A nanobody against Nitrospirota acylphosphatase

The target was acylphosphatase from Nitrospirota, possibly a single domain of it.

Target sequence: MPQIESIHIYVSGKVQGVGYRDFTQRRAADLQLKGYARNLADGRVEIEVEGERAKIEELVQSLRQGPPRSKVTAVDISWGPSSNRFHAFSIRS

Starting nanobody, numbered sequentially along the chain: QVQLVETGGGLVQPGGSLKLSCAASGSVSSISGMGWYRQAPGKQRELVATMSRLGNINSEDSVKGRFTISRDNAKNTVYLQMNSLKPEDTAVYYCNAFVFGSSLKSYWGQGTQVTVSS

The predicted pose of the binder on its target:
Amino acid sequence: MPQIESIHIYVSGKVQGVGYRDFTQRRAADLQLKGYARNLADGRVEIEVEGERAKIEELVQSLRQGPPRSKVTAVDISWGPSSNRFHAFSIRS
Amino acid sequence: QVQLVETGGGLVQPGGSLKLSCAASGSVSSISGMGWYRQAPGKQRELVATMSRLGNINSEDSVKGRFTISRDNAKNTVYLQMNSLKPEDTAVYYCNAFVFGSSLKSYWGQGTQVTVSS
């Protein structure tokens, strides 16, 4: 059975005000991943996501590209223990 | 560690074609995806096309239909077939590999110059 993993992701660049969180939510839903995306005060987007490792890898590859109006300069990740507490992928403020 | 070697750059006329190759060596089994970025003078590096281990392709809109990314897994090599080249495609093209470990690590090649001019 595939094991559920959890990852914390920070995305830097021109990533706020360009539809980045909506882009992330749509892609995560297509990949059956759960978690959240939110804008940080320092201009980054924070994403926490749980799911199958292979699906998380696909999400991160999409995050490196981002939506058309974005310019992604860095994607930083940190793995953590799965809490299995998310029931959907949401956008937070 | 992962080492990347690009080949195939050069000078070409508008409308021409080039095929870039990038061979990976070292810890290649850990690579989660490979692809191509480019940097034109005075501009930031931008994604051209990438391919994940599962074969998912992401590419910049301006190159769709003209550039094709492919791979040979036995040789740990990705290719970029560039057709219908335009002067605005002039840039240094960099191979990239990324690795999912405890952190995301990116490895870059030295770059290969592509120049499109008449």

All structures and effects on binding described here came from computational prediction, not laboratory measurement.

The first design put tyrosine in place of the binder's Asn96 and leucine in place of Ser106, both in CDR3. Asn96 had hydrogen-bonded to the target's Arg64, which Ser106 only grazed. Together, the swaps pushed predicted binding downward, and the starting design remained the incumbent. The variant could not be placed reliably on the target. Larger, less polar side chains may have suited the arginine poorly, though neither swap was tested alone.

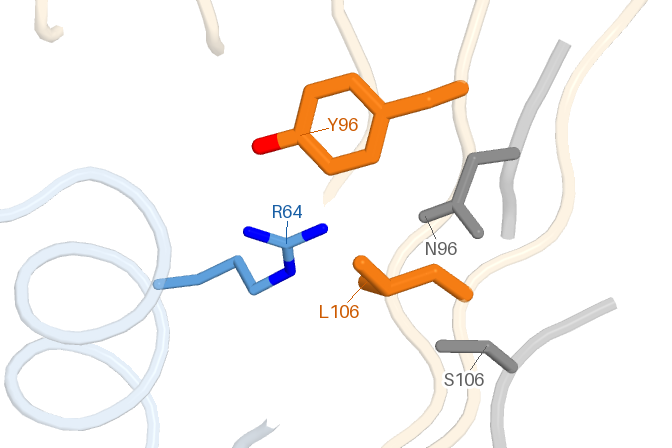
Tyrosine in place of Asn96 and leucine in place of Ser106 near the target's Arg64, with old side chains gray, new ones orange and target residues blue. Here and below, any dashes link polar atoms that lie close in one sampled model; the discussion ignores those that don't recur across predictions.

Next came tyrosine in place of Asn56 in CDR2 and valine in place of Phe100 in CDR3. Asn56 had hydrogen-bonded to the target's Glu58. Phe100 had rested against the target's Glu57, Val60, Ile77 and Trp79, with a backbone hydrogen bond to its Arg53. The pair was predicted to enhance affinity, and this design became the incumbent. Tyr56 lay against the target's Leu31 and Glu58, while Val100 kept the old contacts except for Ile77 and Trp79. The new ring's broad surface or an easier fit at position 100 could have been responsible.

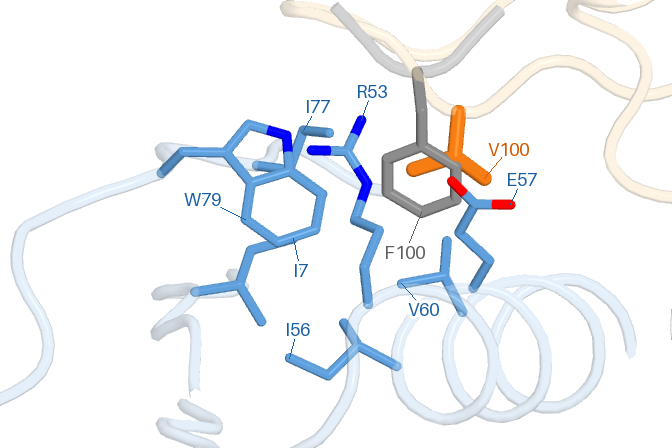
Valine in place of Phe100, with the target's Arg53, Glu57, Val60, Ile77 and Trp79.

Tyrosine in place of the binder's Arg53, which formed a salt bridge with the target's Glu57, was combined with leucine in place of Val100, which touched that glutamate and Val60. The computed result was a loss of binding relative to the incumbent. Leu100 reached farther, to the target's Ile7, Ile77 and Trp79, but Tyr53 only brushed its Glu58. Losing the charge pair plausibly outweighed the added hydrophobic contact.

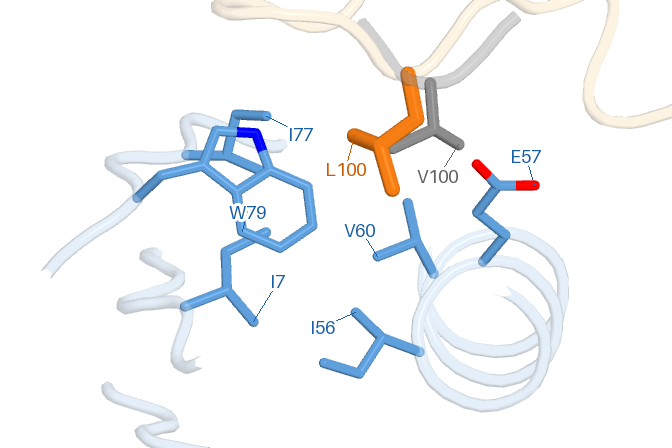
Leucine in place of Val100, with the target's Ile7, Glu57, Val60, Ile77 and Trp79.

The following design had tyrosine in place of Leu104, a CDR3 residue seated against the target's Val60, Val75 and Ile77. With this swap, the binder was predicted to hold the target far less firmly, and no dependable binding arrangement emerged. This small hydrophobic patch probably could not accommodate a rigid ring with a polar tip.

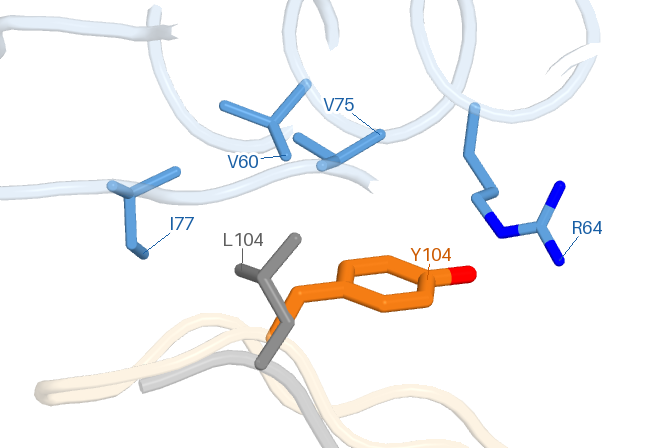
Tyrosine in place of Leu104, with the target's Val60, Arg64, Val75 and Ile77.

Arginine in place of the binder's Leu54 was paired with threonine in place of Gly101. Leu54 had touched the target's Ala54, and the backbone of Gly101 had hydrogen-bonded to its Trp79. Once these were introduced, the predicted verdict for binding was impairment. Arg54 formed a salt bridge with the target's Glu58 and Thr101 kept the backbone bond, while the binder's Val100 shifted from the target's Val60 to Trp79. The contacts did not clearly explain the loss.

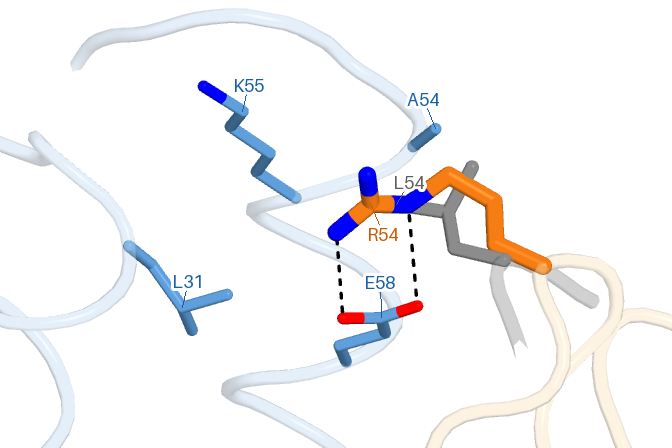
Arginine in place of Leu54, with the target's Leu31, Ala54, Lys55 and Glu58.

Another design put proline in place of the binder's Gly101, with its backbone bond to the target's Trp79, and aspartate in place of Ser102, which skimmed the target's Ile77 and Trp79. These swaps drove predicted binding sharply downward and left the binder's position uncertain. Proline restricts the backbone and lacks an amide hydrogen, while aspartate brings charge near hydrophobic residues, so either could have upset the loop.

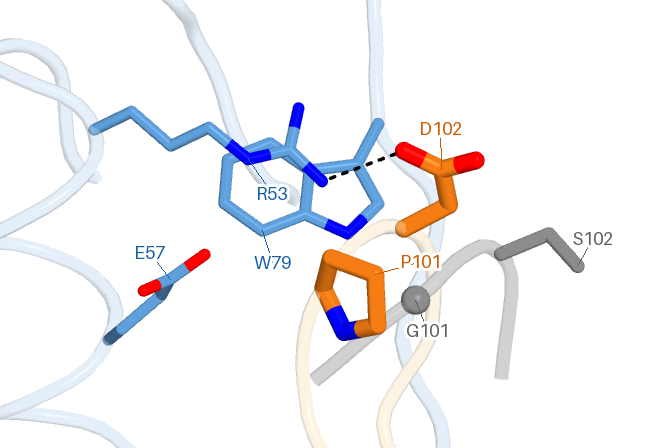
Proline in place of Gly101 and aspartate in place of Ser102, with the target's Arg53, Glu57 and Trp79.

Glutamine was then tried in place of Asn58, a CDR2 residue that had no consistent contact with the target in the incumbent. The prediction marked the swap as strongly affinity-enhancing, and the design took over as incumbent. Gln58 rested against the target's Gln65, to which the binder's Tyr37 now hydrogen-bonded. The binder's Leu54 gained a backbone bond to the target's Glu58, and Tyr56 moved from that glutamate to the target's Arg27. The extra methylene apparently gave the amide enough reach to help reseat CDR2.

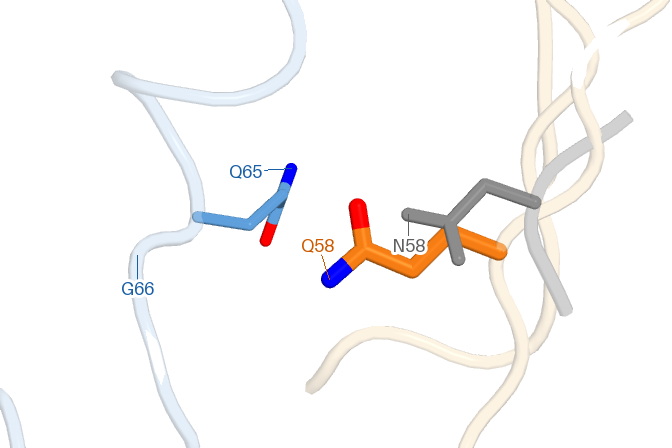
Glutamine in place of Asn58, with the target's Gln65 and Gly66.

The next swap was glutamine in place of the binder's Tyr56, which now lay against the target's Arg27. Predicted binding for this variant fell short of the incumbent's. Gln56 made only glancing contact with the target's Arg27 and Glu58. An aromatic face can lie along an arginine side chain, and a flexible amide was probably a poor substitute.

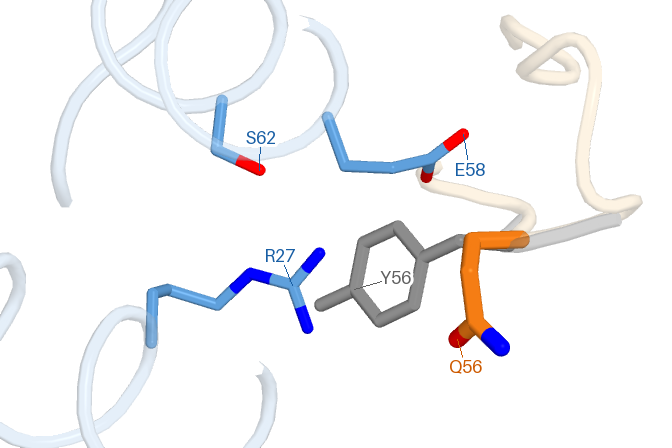
Glutamine in place of Tyr56, with the target's Arg27, Glu58 and Ser62.

Asparagine in place of the binder's Tyr56 exchanged the ring beside the target's Arg27 for the starting residue. With it, the modelled binder held the target less firmly. Asn56 scarcely reached the target's Arg27 and Glu58, and the binder's Tyr37 and Gln58 both lost the target's Gln65. This isolated the value of tyrosine in the current background and suggested that it steadied neighboring contacts.

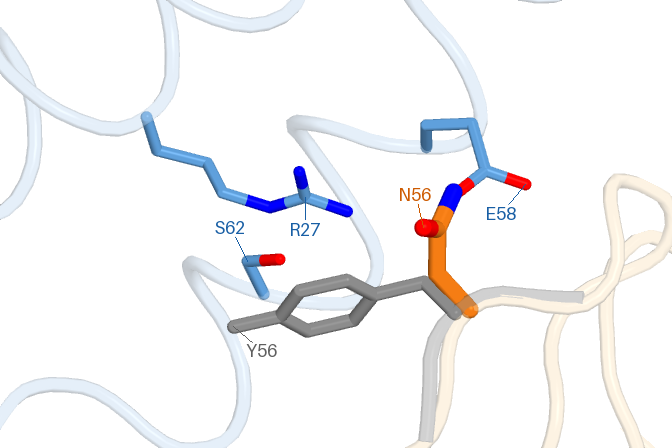
Asparagine in place of Tyr56, with the target's Arg27, Glu58 and Ser62.

Tyrosine in place of Phe98 added a hydroxyl to a CDR3 ring that sat against the target's Val60, Gln61 and Arg64. The computed verdict for binding was severe impairment. Tyr98 kept Gln61 and Arg64 but lost Val60, and the binder's Leu104 came away from the target's Ile77. There may have been no room for the hydroxyl without displacing the nearby hydrophobic contacts.

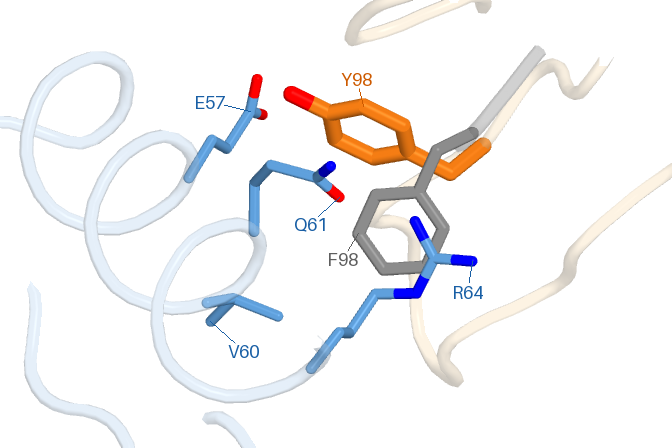
Tyrosine in place of Phe98, with the target's Glu57, Val60, Gln61 and Arg64.

Alanine in place of Gly33 in CDR1 came with asparagine in place of Ser102 in CDR3. Gly33 had made a backbone hydrogen bond to the target's Gln61, and Ser102 had lightly touched its Ile77 and Trp79. The pair pushed predicted binding upward, and both swaps were carried forward in a new incumbent. Ala33 nestled against Gln61, while Asn102 stayed peripheral. The binder's Thr50 and Tyr37 gained hydrogen bonds to the target's Gln61 and Arg64, respectively. The methyl group may have filled a small gap, but its effect was not isolated.

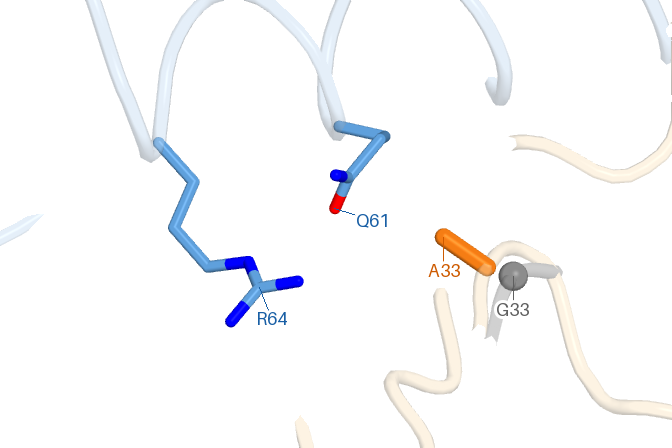
Alanine in place of Gly33, with the target's Gln61 and Arg64.

Aspartate in place of the binder's Ser106 put a negative charge where the serine had only brushed the target's Arg64. The swap came out roughly affinity-neutral in the prediction, so the incumbent stayed. Asp106 formed a salt bridge with Arg64, but the binder's Tyr37 lost its bond to that arginine and Leu47 lost the target's Gln65. The gain and the losses seemed to cancel.

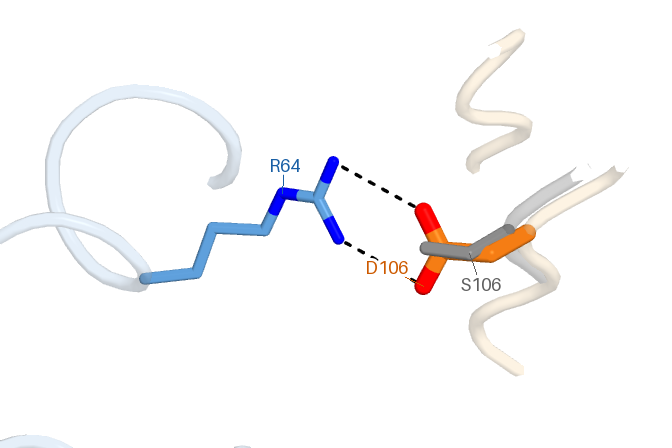
Aspartate in place of Ser106, with the target's Arg64.

Arginine was examined in place of the binder's Leu104, the residue covering the target's Val60, Val75 and Ile77. The result was a large predicted loss of binding, with no trustworthy placement of the binder. As with tyrosine, a larger and more polar side chain seemed ill suited to this hydrophobic patch.

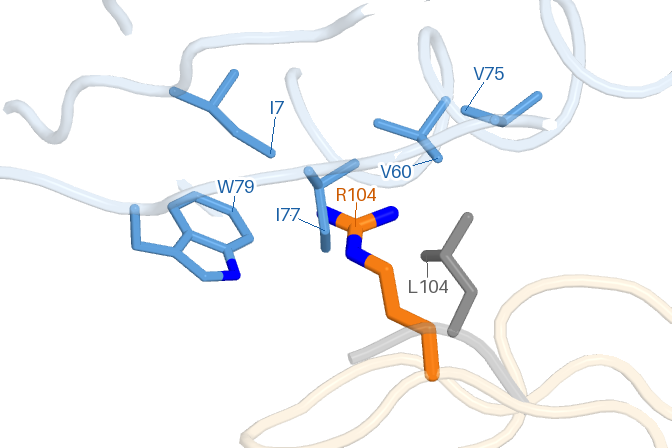
Arginine in place of Leu104, laid onto the incumbent's pose, with the target's Ile7, Val60, Val75, Ile77 and Trp79.

Valine in place of the binder's Tyr56 offered a small hydrophobic group where the ring met the target's Arg27. With valine, the binder was expected to hold the target much less firmly. Val56 touched the target's Glu58 instead, and the binder's Tyr37 and Thr50 lost their hydrogen bonds to the target. Taken with the amide variants, this suggested that the position needed the reach and flat face of a ring.

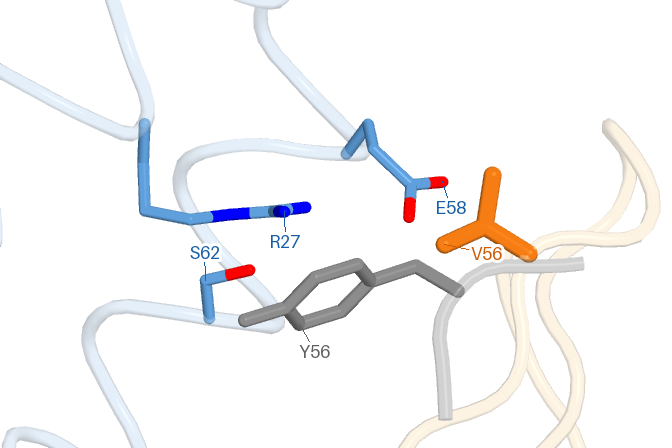
Valine in place of Tyr56, with the target's Arg27, Glu58 and Ser62.

Glutamine went in place of Thr50, a CDR2 residue hydrogen-bonded to the target's Gln61. The modelled verdict was a large impairment of binding. Gln50 hardly touched Gln61, and the binder's Tyr37, Leu54 and Tyr56 lost the contacts they had gained when Gln58 arrived. The longer side chain probably pushed CDR2 out of that arrangement.

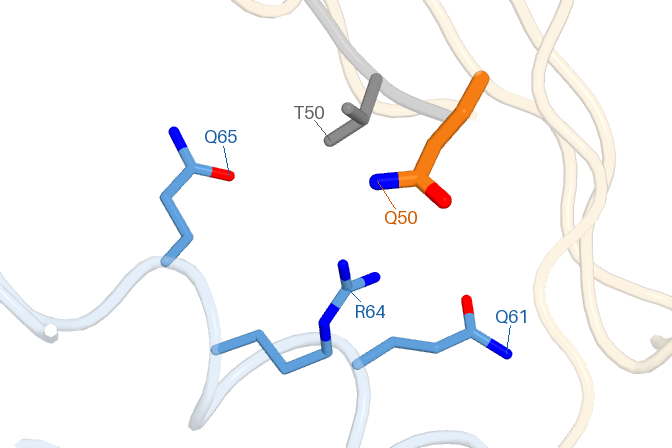
Glutamine in place of Thr50, with the target's Gln61, Arg64 and Gln65.

Lysine in place of the binder's Gln58 was tested with leucine in place of Phe98. Gln58 had rested on the target's Gln65, and Phe98 on its Val60, Gln61 and Arg64. The combination sent predicted binding steeply downward. Lys58 only skimmed the target's Gln65 and Gly66, and Leu98 retained just Gln61. Both positions gave up contact, so either swap could have accounted for the drop.

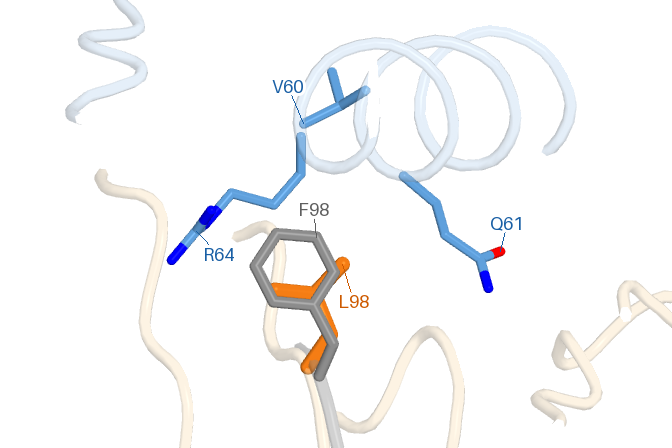
Leucine in place of Phe98, with the target's Val60, Gln61 and Arg64.

In CDR1, asparagine in place of Ser32 was joined by glutamate in place of Ala33. Ser32 had hydrogen-bonded to the target's Glu57, and Ala33 had touched its Gln61. The pair was computed to be strongly affinity-reducing. Asn32 kept the bond and added contact with Glu57, while Glu33 stayed against Gln61 and formed a salt bridge with the target's Arg64. However, the binder's Thr50 lost Gln61 and Phe98 lost the target's Val60, hinting that the glutamate crowded its neighbors.

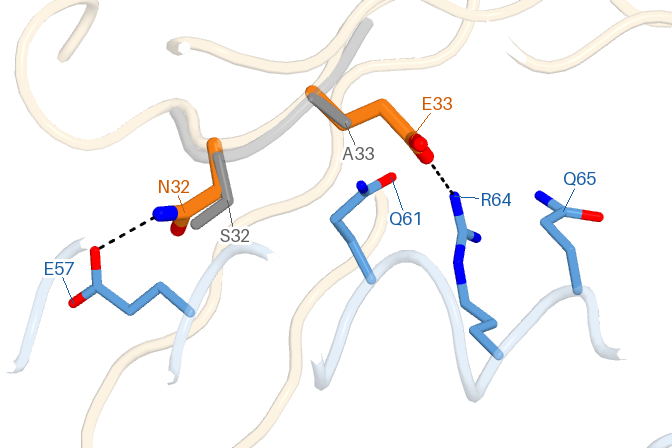
Asparagine in place of Ser32 and glutamate in place of Ala33, with the target's Glu57, Gln61, Arg64 and Gln65.

Histidine in place of Ser52 put a ring where a CDR2 hydroxyl had hydrogen-bonded to the target's Glu58. Predicted binding fell far below the incumbent's, and the variant found no convincing position on the target. The serine probably sat too close to the target's helix for anything so bulky to replace it.

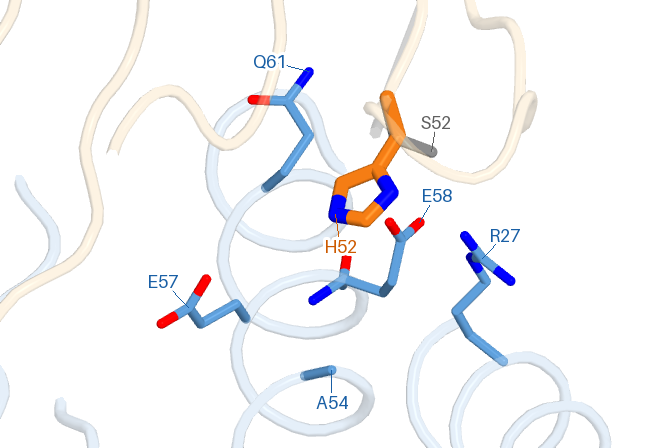
Histidine in place of Ser52, laid onto the incumbent's pose, with the target's Arg27, Ala54, Glu57, Glu58 and Gln61.

Asparagine in place of the binder's Ser32, the hydrogen-bonding partner of the target's Glu57, was also tried alone. With this swap, the binder was predicted to hold the target more firmly, and the design became the incumbent. Asn32 preserved the bond and lay against the glutamate as well, which likely explained the gain. This pointed to Glu33 as the cause of the earlier pair's loss.

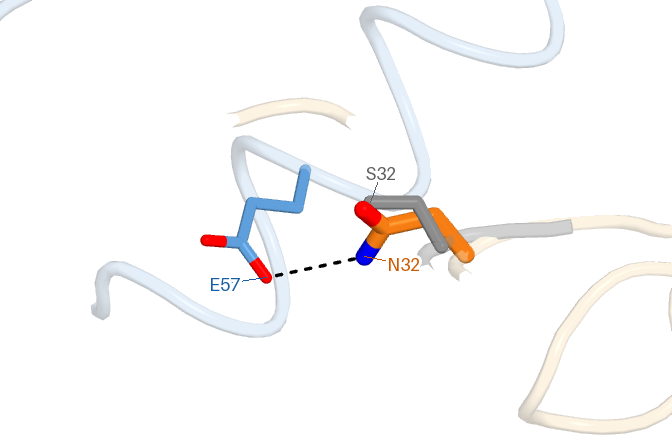
Asparagine in place of Ser32, with the target's Glu57.

That design was the best overall, with a confidently modelled interface and far better predicted binding than the start. Its changes were Asn32, Ala33, Tyr56, Gln58, Val100 and Asn102.

Final sequence: QVQLVETGGGLVQPGGSLKLSCAASGSVSSINAMGWYRQAPGKQRELVATMSRLGYIQSEDSVKGRFTISRDNAKNTVYLQMNSLKPEDTAVYYCNAFVVGNSLKSYWGQGTQVTVSS

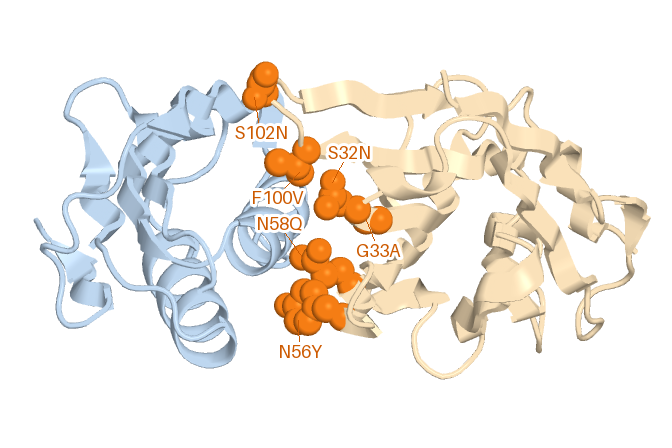
The whole final complex, with the target pale blue, the binder pale orange and the side chains that differ from the start as orange spheres.

Along the target's helix bearing Glu57, Glu58, Gln61, Arg64 and Gln65, the predictions favored closely fitted, mostly polar partners. The binder's Asn32 and Arg53 met Glu57, while Ser52 and the backbone around Leu54 bonded to Glu58. Gln61 suited small neighbors such as the binder's Ala33 and Thr50. The binder's Asn96 bonded to Arg64, and its Gln58, supported by framework Tyr37 and Leu47, engaged Gln65.

Elsewhere, the predictions favored tyrosine at binder position 56 against the target's Arg27, phenylalanine at 98 against its Gln61 and Arg64, and leucine at 104 on its Val60, Val75 and Ile77. Val100 and the backbone bond from Gly101 to the target's Trp79 completed the CDR3 contacts, though neither position was changed alone. The predictions argued against added bulk at binder positions 50 and 52, glutamate at 33, a hydroxyl on the ring at 98, and large polar residues at 104. No design that added a salt bridge improved predicted binding, so preserving the surrounding fit appeared to matter more than pairing every charge on the target.